The target was a DUF423 domain-containing protein from Spirurina, or possibly one domain of it. Its site was a largely hydrophobic stretch of helices, bordered by several positively charged side chains. The binder was a 78-residue minibinder with three helices and an acidic tail. Every structure and outcome here was computed, and none was measured in an assay.

Target sequence: MQSSDFVRFITSESTVVRLAGLSGALAISLGAYGAHAIREAGTFDERRMRAFDTGNRYHLLHSVALLGAVNARYPWLTASLFLGGMLVFSGSCYHYSITGNECLRKYTPVGGLMYIIAWLTLLL

Starting binder: MEFLIAFLAFVKAQVVEILEERLENGDDDDEDDVEILRIMARMLTMPLKYLTNDDDDDEDYKFMRFLNYAFFDDDDDN

Here is the predicted structure of the unmutated complex.
């Protein structure tokens, strides 16, 4: 209701589930249309297609993992790491695959490490 | 870039705070959790060094290069 409730609302169980649902739907949609759009643009660069597939695969997998964050001992920590990992890992993969510009690829392993740490938070 | 560094530093601070709380409460169940928290804190140090200093620790740099290779299976031909 007040400003302090705004932070709780953003990190609440229902909000995390809604973000996971949105992210999962986007991942499936991007997979279906992205691969088709890249192919029709004549961008048959094998590296770019691999980057798109990898980014999309991890994006969808970790959208499902985000649902599990609601049951974590520290839900905000787990959820923020999964979300951050999707932004950094899949975002850099999509950026490279779509533009061919490699300037963001160096951040991909940071996103991957964020994923690994997020999975580790589930052991607590 | 500065947002990512700030976010990772904030996450590391939270992990360390949780670790310190577990150390003060200490029981058998928490010893496994303490070790996991130590590993998480160390793993958060690696990307922070990587993003702020390219020629520092050989092991941290090698690990980040390994992750990049594992995810993309390429040589960094940039």
């Amino acid at each position: 209701m007040q400003s302090s409730d705004f932070v709780r609302f953003i990190t609440s169980e229902s909000t995390v589930v809604r973000l996971a649902g949105l992210s999962g739907a986007l991942a499936i949609s991007l997979g279906a249309y992205g691969a088709h759009a890249i192919r029709e643009a004549g961008t048959f660069d094998e590296r770019r297609m691999r980057a798109f597939d990898t980014g999309n695969r991890y994006h969808l997998l970790h959208s499902v993992a985000l649902l599990g964050a609601v049951n974590a001992r520290y839900p905000w920590l787990t959820a923020s790491l999964f979300l951050g990992g999707m932004l950094v890992f899949s975002g850099s993969c999509y950026h490279y695959s779509i533009t061919g510009n490699e300037c963001l690829r160096k951040y991909t392993p940071v996103g991957g490490l964020m994923y690994i740490i997020a999975w580790l938070t589930l052991l607590l | 870039m500065e947002f990512l560094i700030a976010f990772l530093a904030f996450v590391k601070a939270q992990v360390v705070e949780i670790l310190e709380e577990r150390l003060e409460n200490g029981d058998d169940d928490d010893e496994d959790d303490v070790e996991i928290l130590r590993i998480m804190a160390r793993m958060l140090t690696m990307p922070l060094k990587y993003l702020t200093n390219d020629d520092d620790d050989d092991e941290d740099y090698k690990f980040m290069r390994f992750l990049n290779y594992a995810f993309f299976d390429d040589d960094d031909d940039n």

Each step made one or more swaps in the template, the best binder so far, and was compared with it.

## Step 1: Leu37

In the binder's second helix, Leu37 rested against target Leu124. With p.Leu37Ile, the design ranked about the same and the template stayed. Isoleucine kept the contact, suggesting that either hydrophobic shape suited this spot.

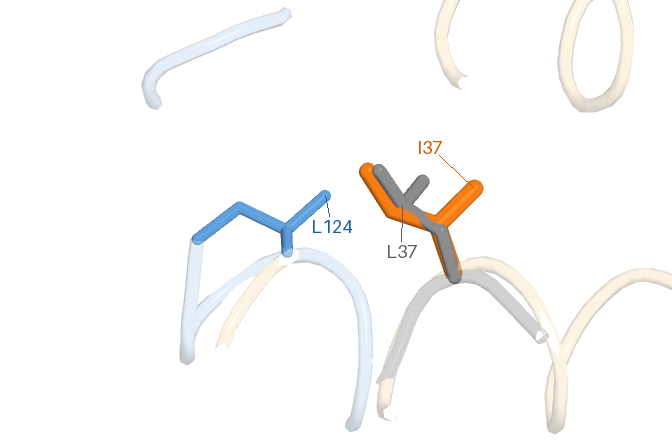
The swap p.Leu37Ile beside target Leu124, with the old side chain gray, the new one orange and target residues blue. Dashes in these pictures mark polar contacts in a single prediction; some don't hold up in repeat predictions, and the text doesn't count them.

## Step 2: Met1

The swap p.Met1Ser shortened the binder's first residue, which lay against target Tyr107. It was predicted to boost binding and entered the template. Serine touched the same tyrosine, so the contacts left the gain unexplained.

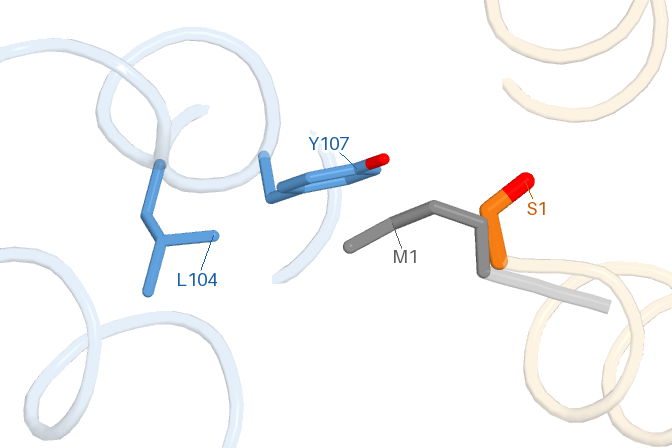
The swap p.Met1Ser with target Leu104 and Tyr107.

## Step 3: Ile36 and Leu67

Here p.Ile36Ala came with p.Leu67Phe. Ile36, in helix two, had met target Leu123 and Leu124, while Leu67, in helix three, grazed target Pro109 and Leu113. The pair ranked lower and was dropped. Phenylalanine packed against target Pro109, Gly112, Leu113 and Ile116, but alanine only brushed Leu124. Either the lost packing or crowding by the ring could have been responsible.

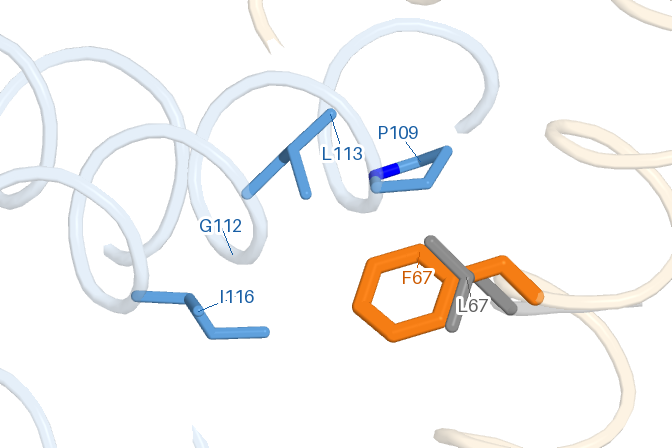
The swap p.Leu67Phe with target Pro109, Gly112, Leu113 and Ile116.

## Step 4: Leu51 and Phe72

Leu51, in helix two, touched target Tyr107 and Val110, and Phe72, in helix three, touched target Thr54, Cys93, Arg105 and Thr108. Together, p.Leu51Val and p.Phe72Glu left the prediction essentially level, and neither was kept. Valine retained only Tyr107, and glutamate barely reached Arg105. Placing an acid near that arginine may have offset the lost packing.

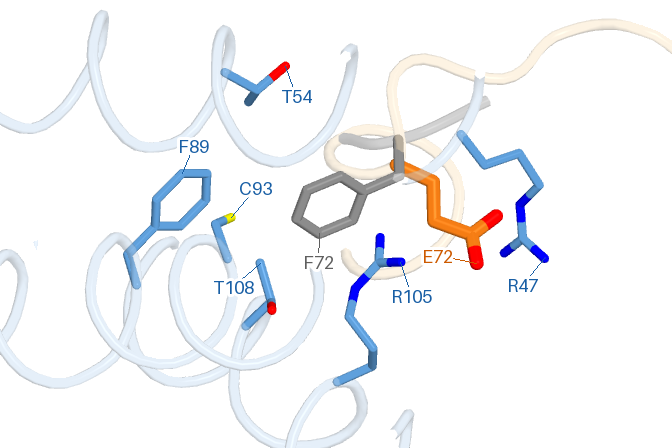
The swap p.Phe72Glu with target Arg47, Thr54, Phe89, Cys93, Arg105 and Thr108.

## Step 5: Asp74

The swap p.Asp74Glu lengthened a tail residue that had no lasting target contact in this template. The ranking hardly moved, so aspartate stayed. Glutamate formed salt bridges with target Arg47 and Arg105, but these brought no evident advantage.

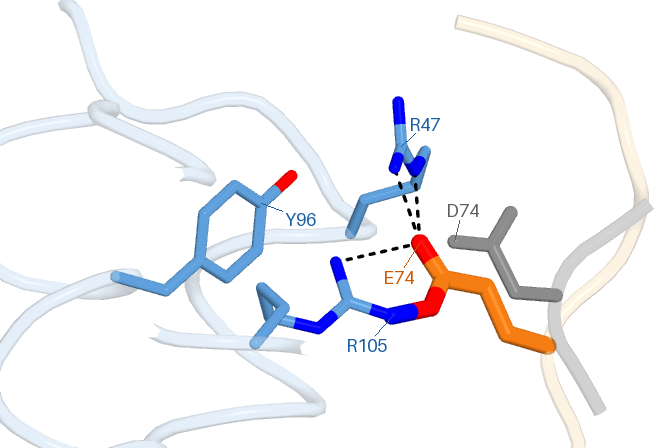
The swap p.Asp74Glu with target Arg47, Tyr96 and Arg105.

## Step 6: Phe7 and Leu44

Next came p.Phe7Leu and p.Leu44Ile. Phe7, in helix one, sat against target Ser80 and Met114, and Leu44, in helix two, against target Ile117. The variant was expected to be a weaker binder and was set aside. Isoleucine still met Ile117, but leucine only skimmed target Gly84 and Met114. Losing the ring's broad surface was a plausible cause, though neither swap was tested alone.

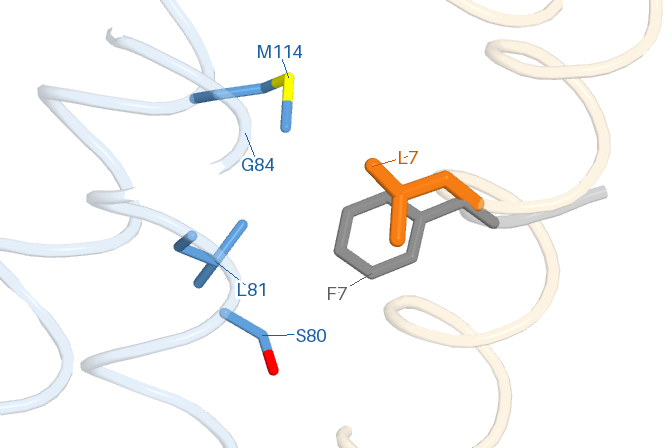
The swap p.Phe7Leu with target Ser80, Leu81, Gly84 and Met114.

## Step 7: Arg22

In helix one, Arg22 hydrogen-bonded to target Tyr74 and sat near the like charge of target Arg73. The design with p.Arg22Lys came out roughly even, leaving the template unchanged. Lysine remained near Arg73 but lost the hydrogen bond, which therefore seemed dispensable.

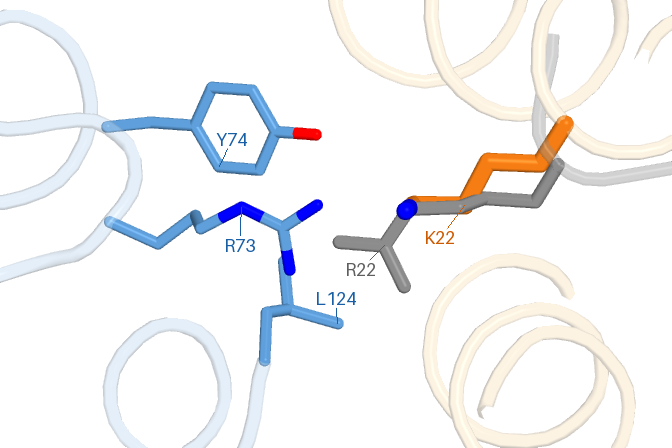
The swap p.Arg22Lys with target Arg73, Tyr74 and Leu124.

## Step 8: Leu4, Phe10 and Arg22

Helix one received p.Leu4Gly, p.Phe10Leu and p.Arg22Phe. Leu4 had contacted target Val88 and Met114, Phe10 had grazed target Trp76, and Arg22 had bonded to target Tyr74. This design fell far behind in the prediction and was discarded. No reliable binding arrangement emerged. Glycine removes a side chain and tends to loosen helices, but the other swaps could also have contributed.

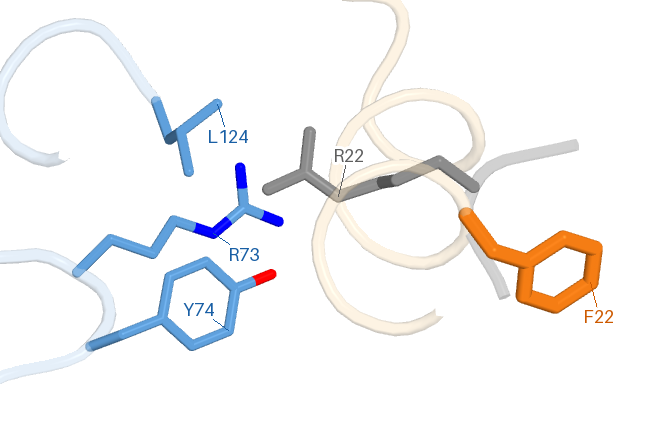
The swap p.Arg22Phe, overlaid on the template's pose, with target Arg73, Tyr74 and Leu124.

## Step 9: Tyr50 and Phe71

Two aromatics changed through p.Tyr50Lys and p.Phe71Leu. Tyr50, in helix two, lay against target Lys106 and Val110 and hydrogen-bonded to the Lys106 backbone. Phe71, in helix three, met target Phe89, Pro109 and Gly112. The pair was predicted to diminish binding sharply and was rejected. The binder's placement became uncertain, perhaps because ring packing was lost or because the new lysine faced a positive patch.

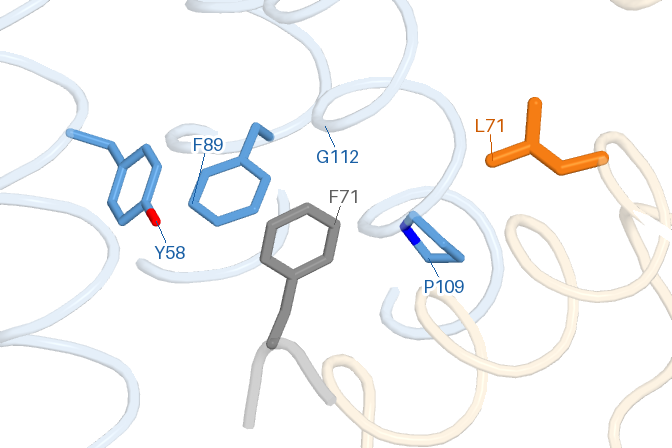
The swap p.Phe71Leu, overlaid on the template's pose, with target Tyr58, Phe89, Pro109 and Gly112.

## Step 10: Asn68 and Asp76

This step combined p.Asn68Phe in helix three with p.Asp76Leu in the tail. Asn68 had touched target Pro109, and Asp76 had formed a salt bridge with target Arg47. The design ranked higher and became the template. Phenylalanine spread across target Arg105, Thr108 and Pro109, while leucine leaned on Arg105. Arginine's long carbon stem can support hydrophobic packing, and the pair's added packing probably outweighed the lost bridge.

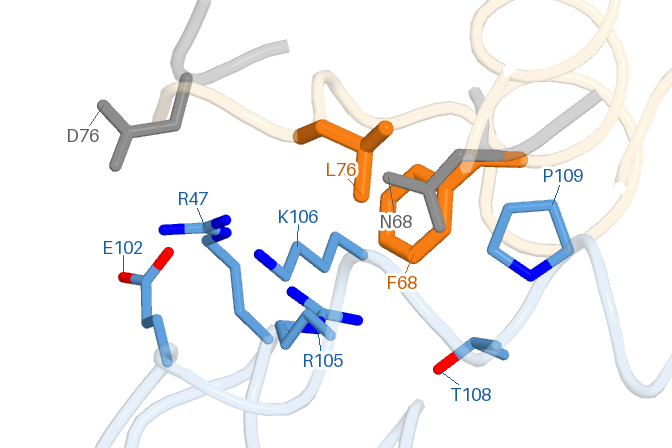
The swaps p.Asn68Phe and p.Asp76Leu with target Arg47, Glu102, Arg105, Lys106, Thr108 and Pro109.

## Step 11: Leu44

The lone swap p.Leu44His replaced the helix-two leucine that met target Ile117. It ranked far lower, and leucine stayed. The complex could not be modelled with confidence. A polar ring likely fitted poorly on this greasy surface, where isoleucine had at least preserved the contact.

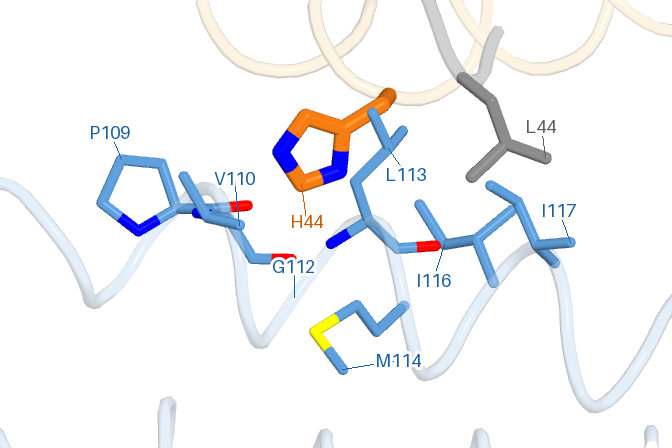
The swap p.Leu44His, overlaid on the template's pose, with target Pro109, Val110, Gly112, Leu113, Met114, Ile116 and Ile117.

## Step 12: Met64, Phe68 and Asn78

The swaps were p.Met64Ile, p.Phe68Thr and p.Asn78Tyr. In helix three, Met64 touched target Pro109 and Val110, and Phe68 covered target Arg105, Thr108 and Pro109. The terminal Asn78 hydrogen-bonded to target Arg47 and Glu102. The trio came out behind in the prediction and was not retained. Isoleucine kept only Pro109, threonine scarcely reached it, and tyrosine traded the hydrogen bonds for contact with target Lys106. Any of these losses might have mattered.

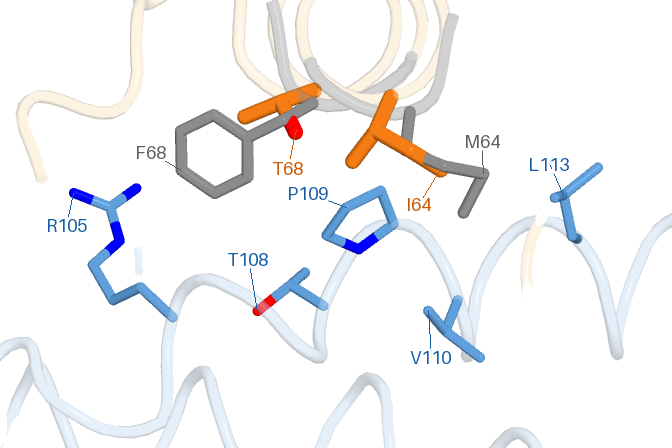
The swaps p.Met64Ile and p.Phe68Thr with target Arg105, Thr108, Pro109, Val110 and Leu113.

## Step 13: Ile18 and Arg22

Both p.Ile18Met and p.Arg22Met altered helix one beside target Tyr74, which Ile18 packed against and Arg22 hydrogen-bonded to. The result was expected to be a much weaker binder and was abandoned. With no dependable pose, the cause stayed unclear. Position 22 had tolerated lysine and may prefer a charged residue, but both hydrophobic replacements came with other swaps.

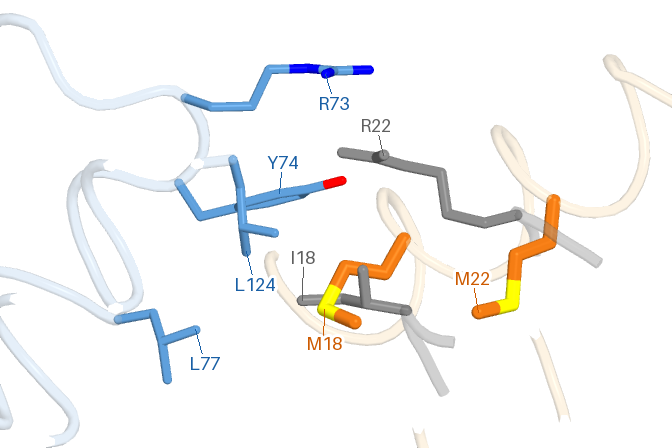
The swaps p.Arg22Met and p.Ile18Met, overlaid on the template's pose, with target Arg73, Tyr74, Leu77 and Leu124.

## Step 14: Asp74

The swap p.Asp74Glu returned in a template where Asp74 touched target Arg47 and formed salt bridges to it and target Arg105. It came out ahead in the prediction and was carried forward. Glutamate bridged the same arginines, while binder Leu76 gained contact with target Lys106. Since this swap had been neutral in step 5, its extra reach may have helped only alongside Phe68 and Leu76.

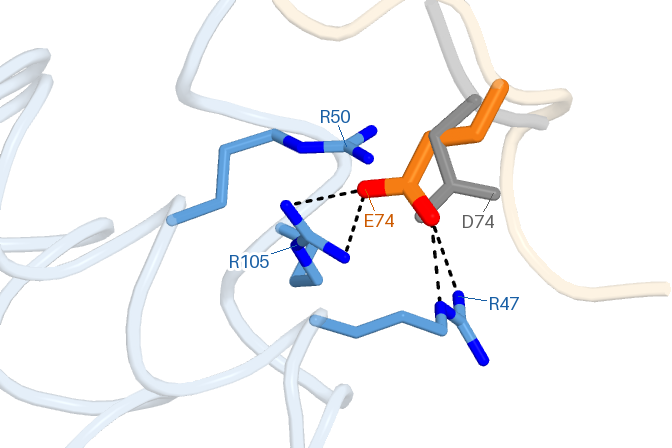
The swap p.Asp74Glu with target Arg47, Arg50 and Arg105.

## Step 15: Val11, Asp32 and Tyr61

Each helix took a swap: p.Val11Ile, p.Asp32Lys and p.Tyr61His. Val11 had rested on target Leu81, whereas Asp32 and Tyr61 had no consistent target contact. The combination was predicted to boost binding and became the template. Isoleucine reached target Leu77 as well as Leu81, and the other two still lacked steady partners. Fuller hydrophobic packing was a reasonable explanation, although those two could have acted through the binder's fold or charge.

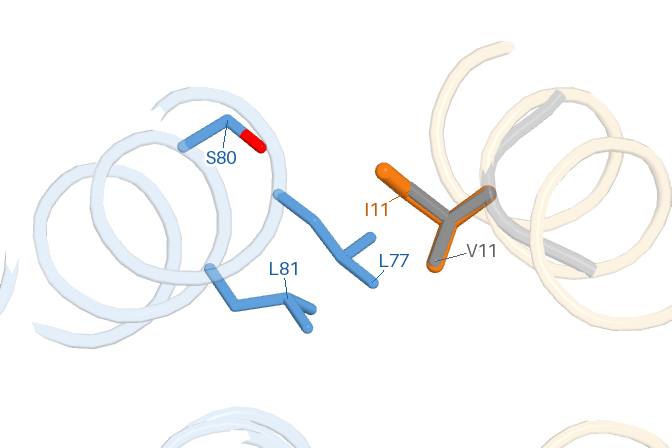
The swap p.Val11Ile with target Leu77, Ser80 and Leu81.

## Step 16: Phe72

The swap p.Phe72Val removed a helix-three ring that nestled among target Ala51, Thr54, Phe89, Cys93 and Thr108, while the residue's backbone hydrogen-bonded to target Arg50. The design ranked far lower, so phenylalanine stayed. Valine touched only target Arg105 and Thr108, and neighbouring binder aromatics lost contacts too. Valine probably underfilled the pocket without offering the compensating charge that glutamate may have supplied in step 4's earlier template.

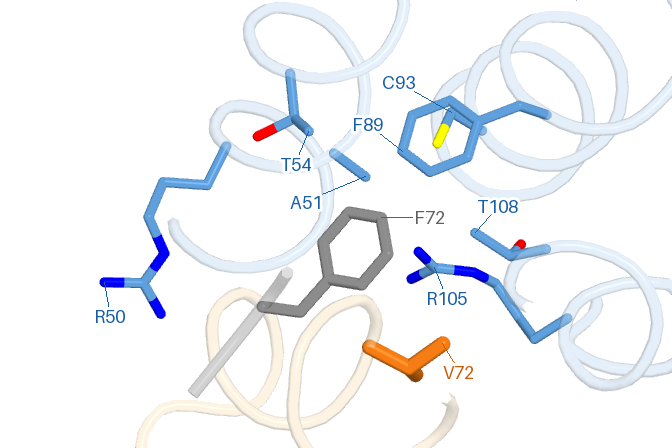
The swap p.Phe72Val with target Arg50, Ala51, Thr54, Phe89, Cys93, Arg105 and Thr108.

## What this target wanted

The best design came from step 15 and ranked far higher than the start, with a confidently predicted interface. It carried p.Met1Ser, p.Val11Ile, p.Asp32Lys, p.Tyr61His, p.Asn68Phe, p.Asp74Glu and p.Asp76Leu.

Final binder: SEFLIAFLAFIKAQVVEILEERLENGDDDDEKDVEILRIMARMLTMPLKYLTNDDDDDEDHKFMRFLFYAFFDEDLDN

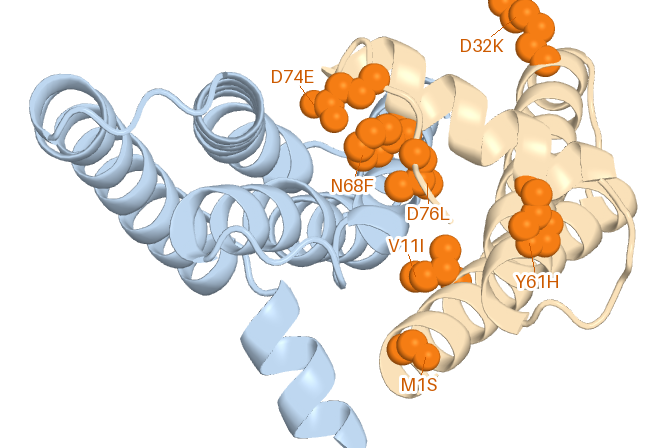
The final complex, with the target pale blue, the binder pale orange and side chains that differ from the start as orange spheres.

The predictions favored a broad hydrophobic face. Binder Leu4, Phe7 and Ile11 covered the area around target Leu81 and Met114, while binder Ile36, Met40, Met43 and Leu44 followed the target from Leu113 to Leu124. Aromatics at binder positions 50, 68, 71 and 72 gathered around target residues 105 to 112, with direct evidence for Phe72 and only combined swaps supporting the others. In the tail, the predictions favored Leu76 against target Arg105 and Lys106, with Glu74 reaching target Arg47, Arg50 and Arg105.

The clearest choices to avoid were histidine at binder position 44 and valine at 72. More tentatively, the predictions argued against shrinking the side chains at 4, 7, 36, 68 and 71, placing lysine at 50, or making position 22 hydrophobic.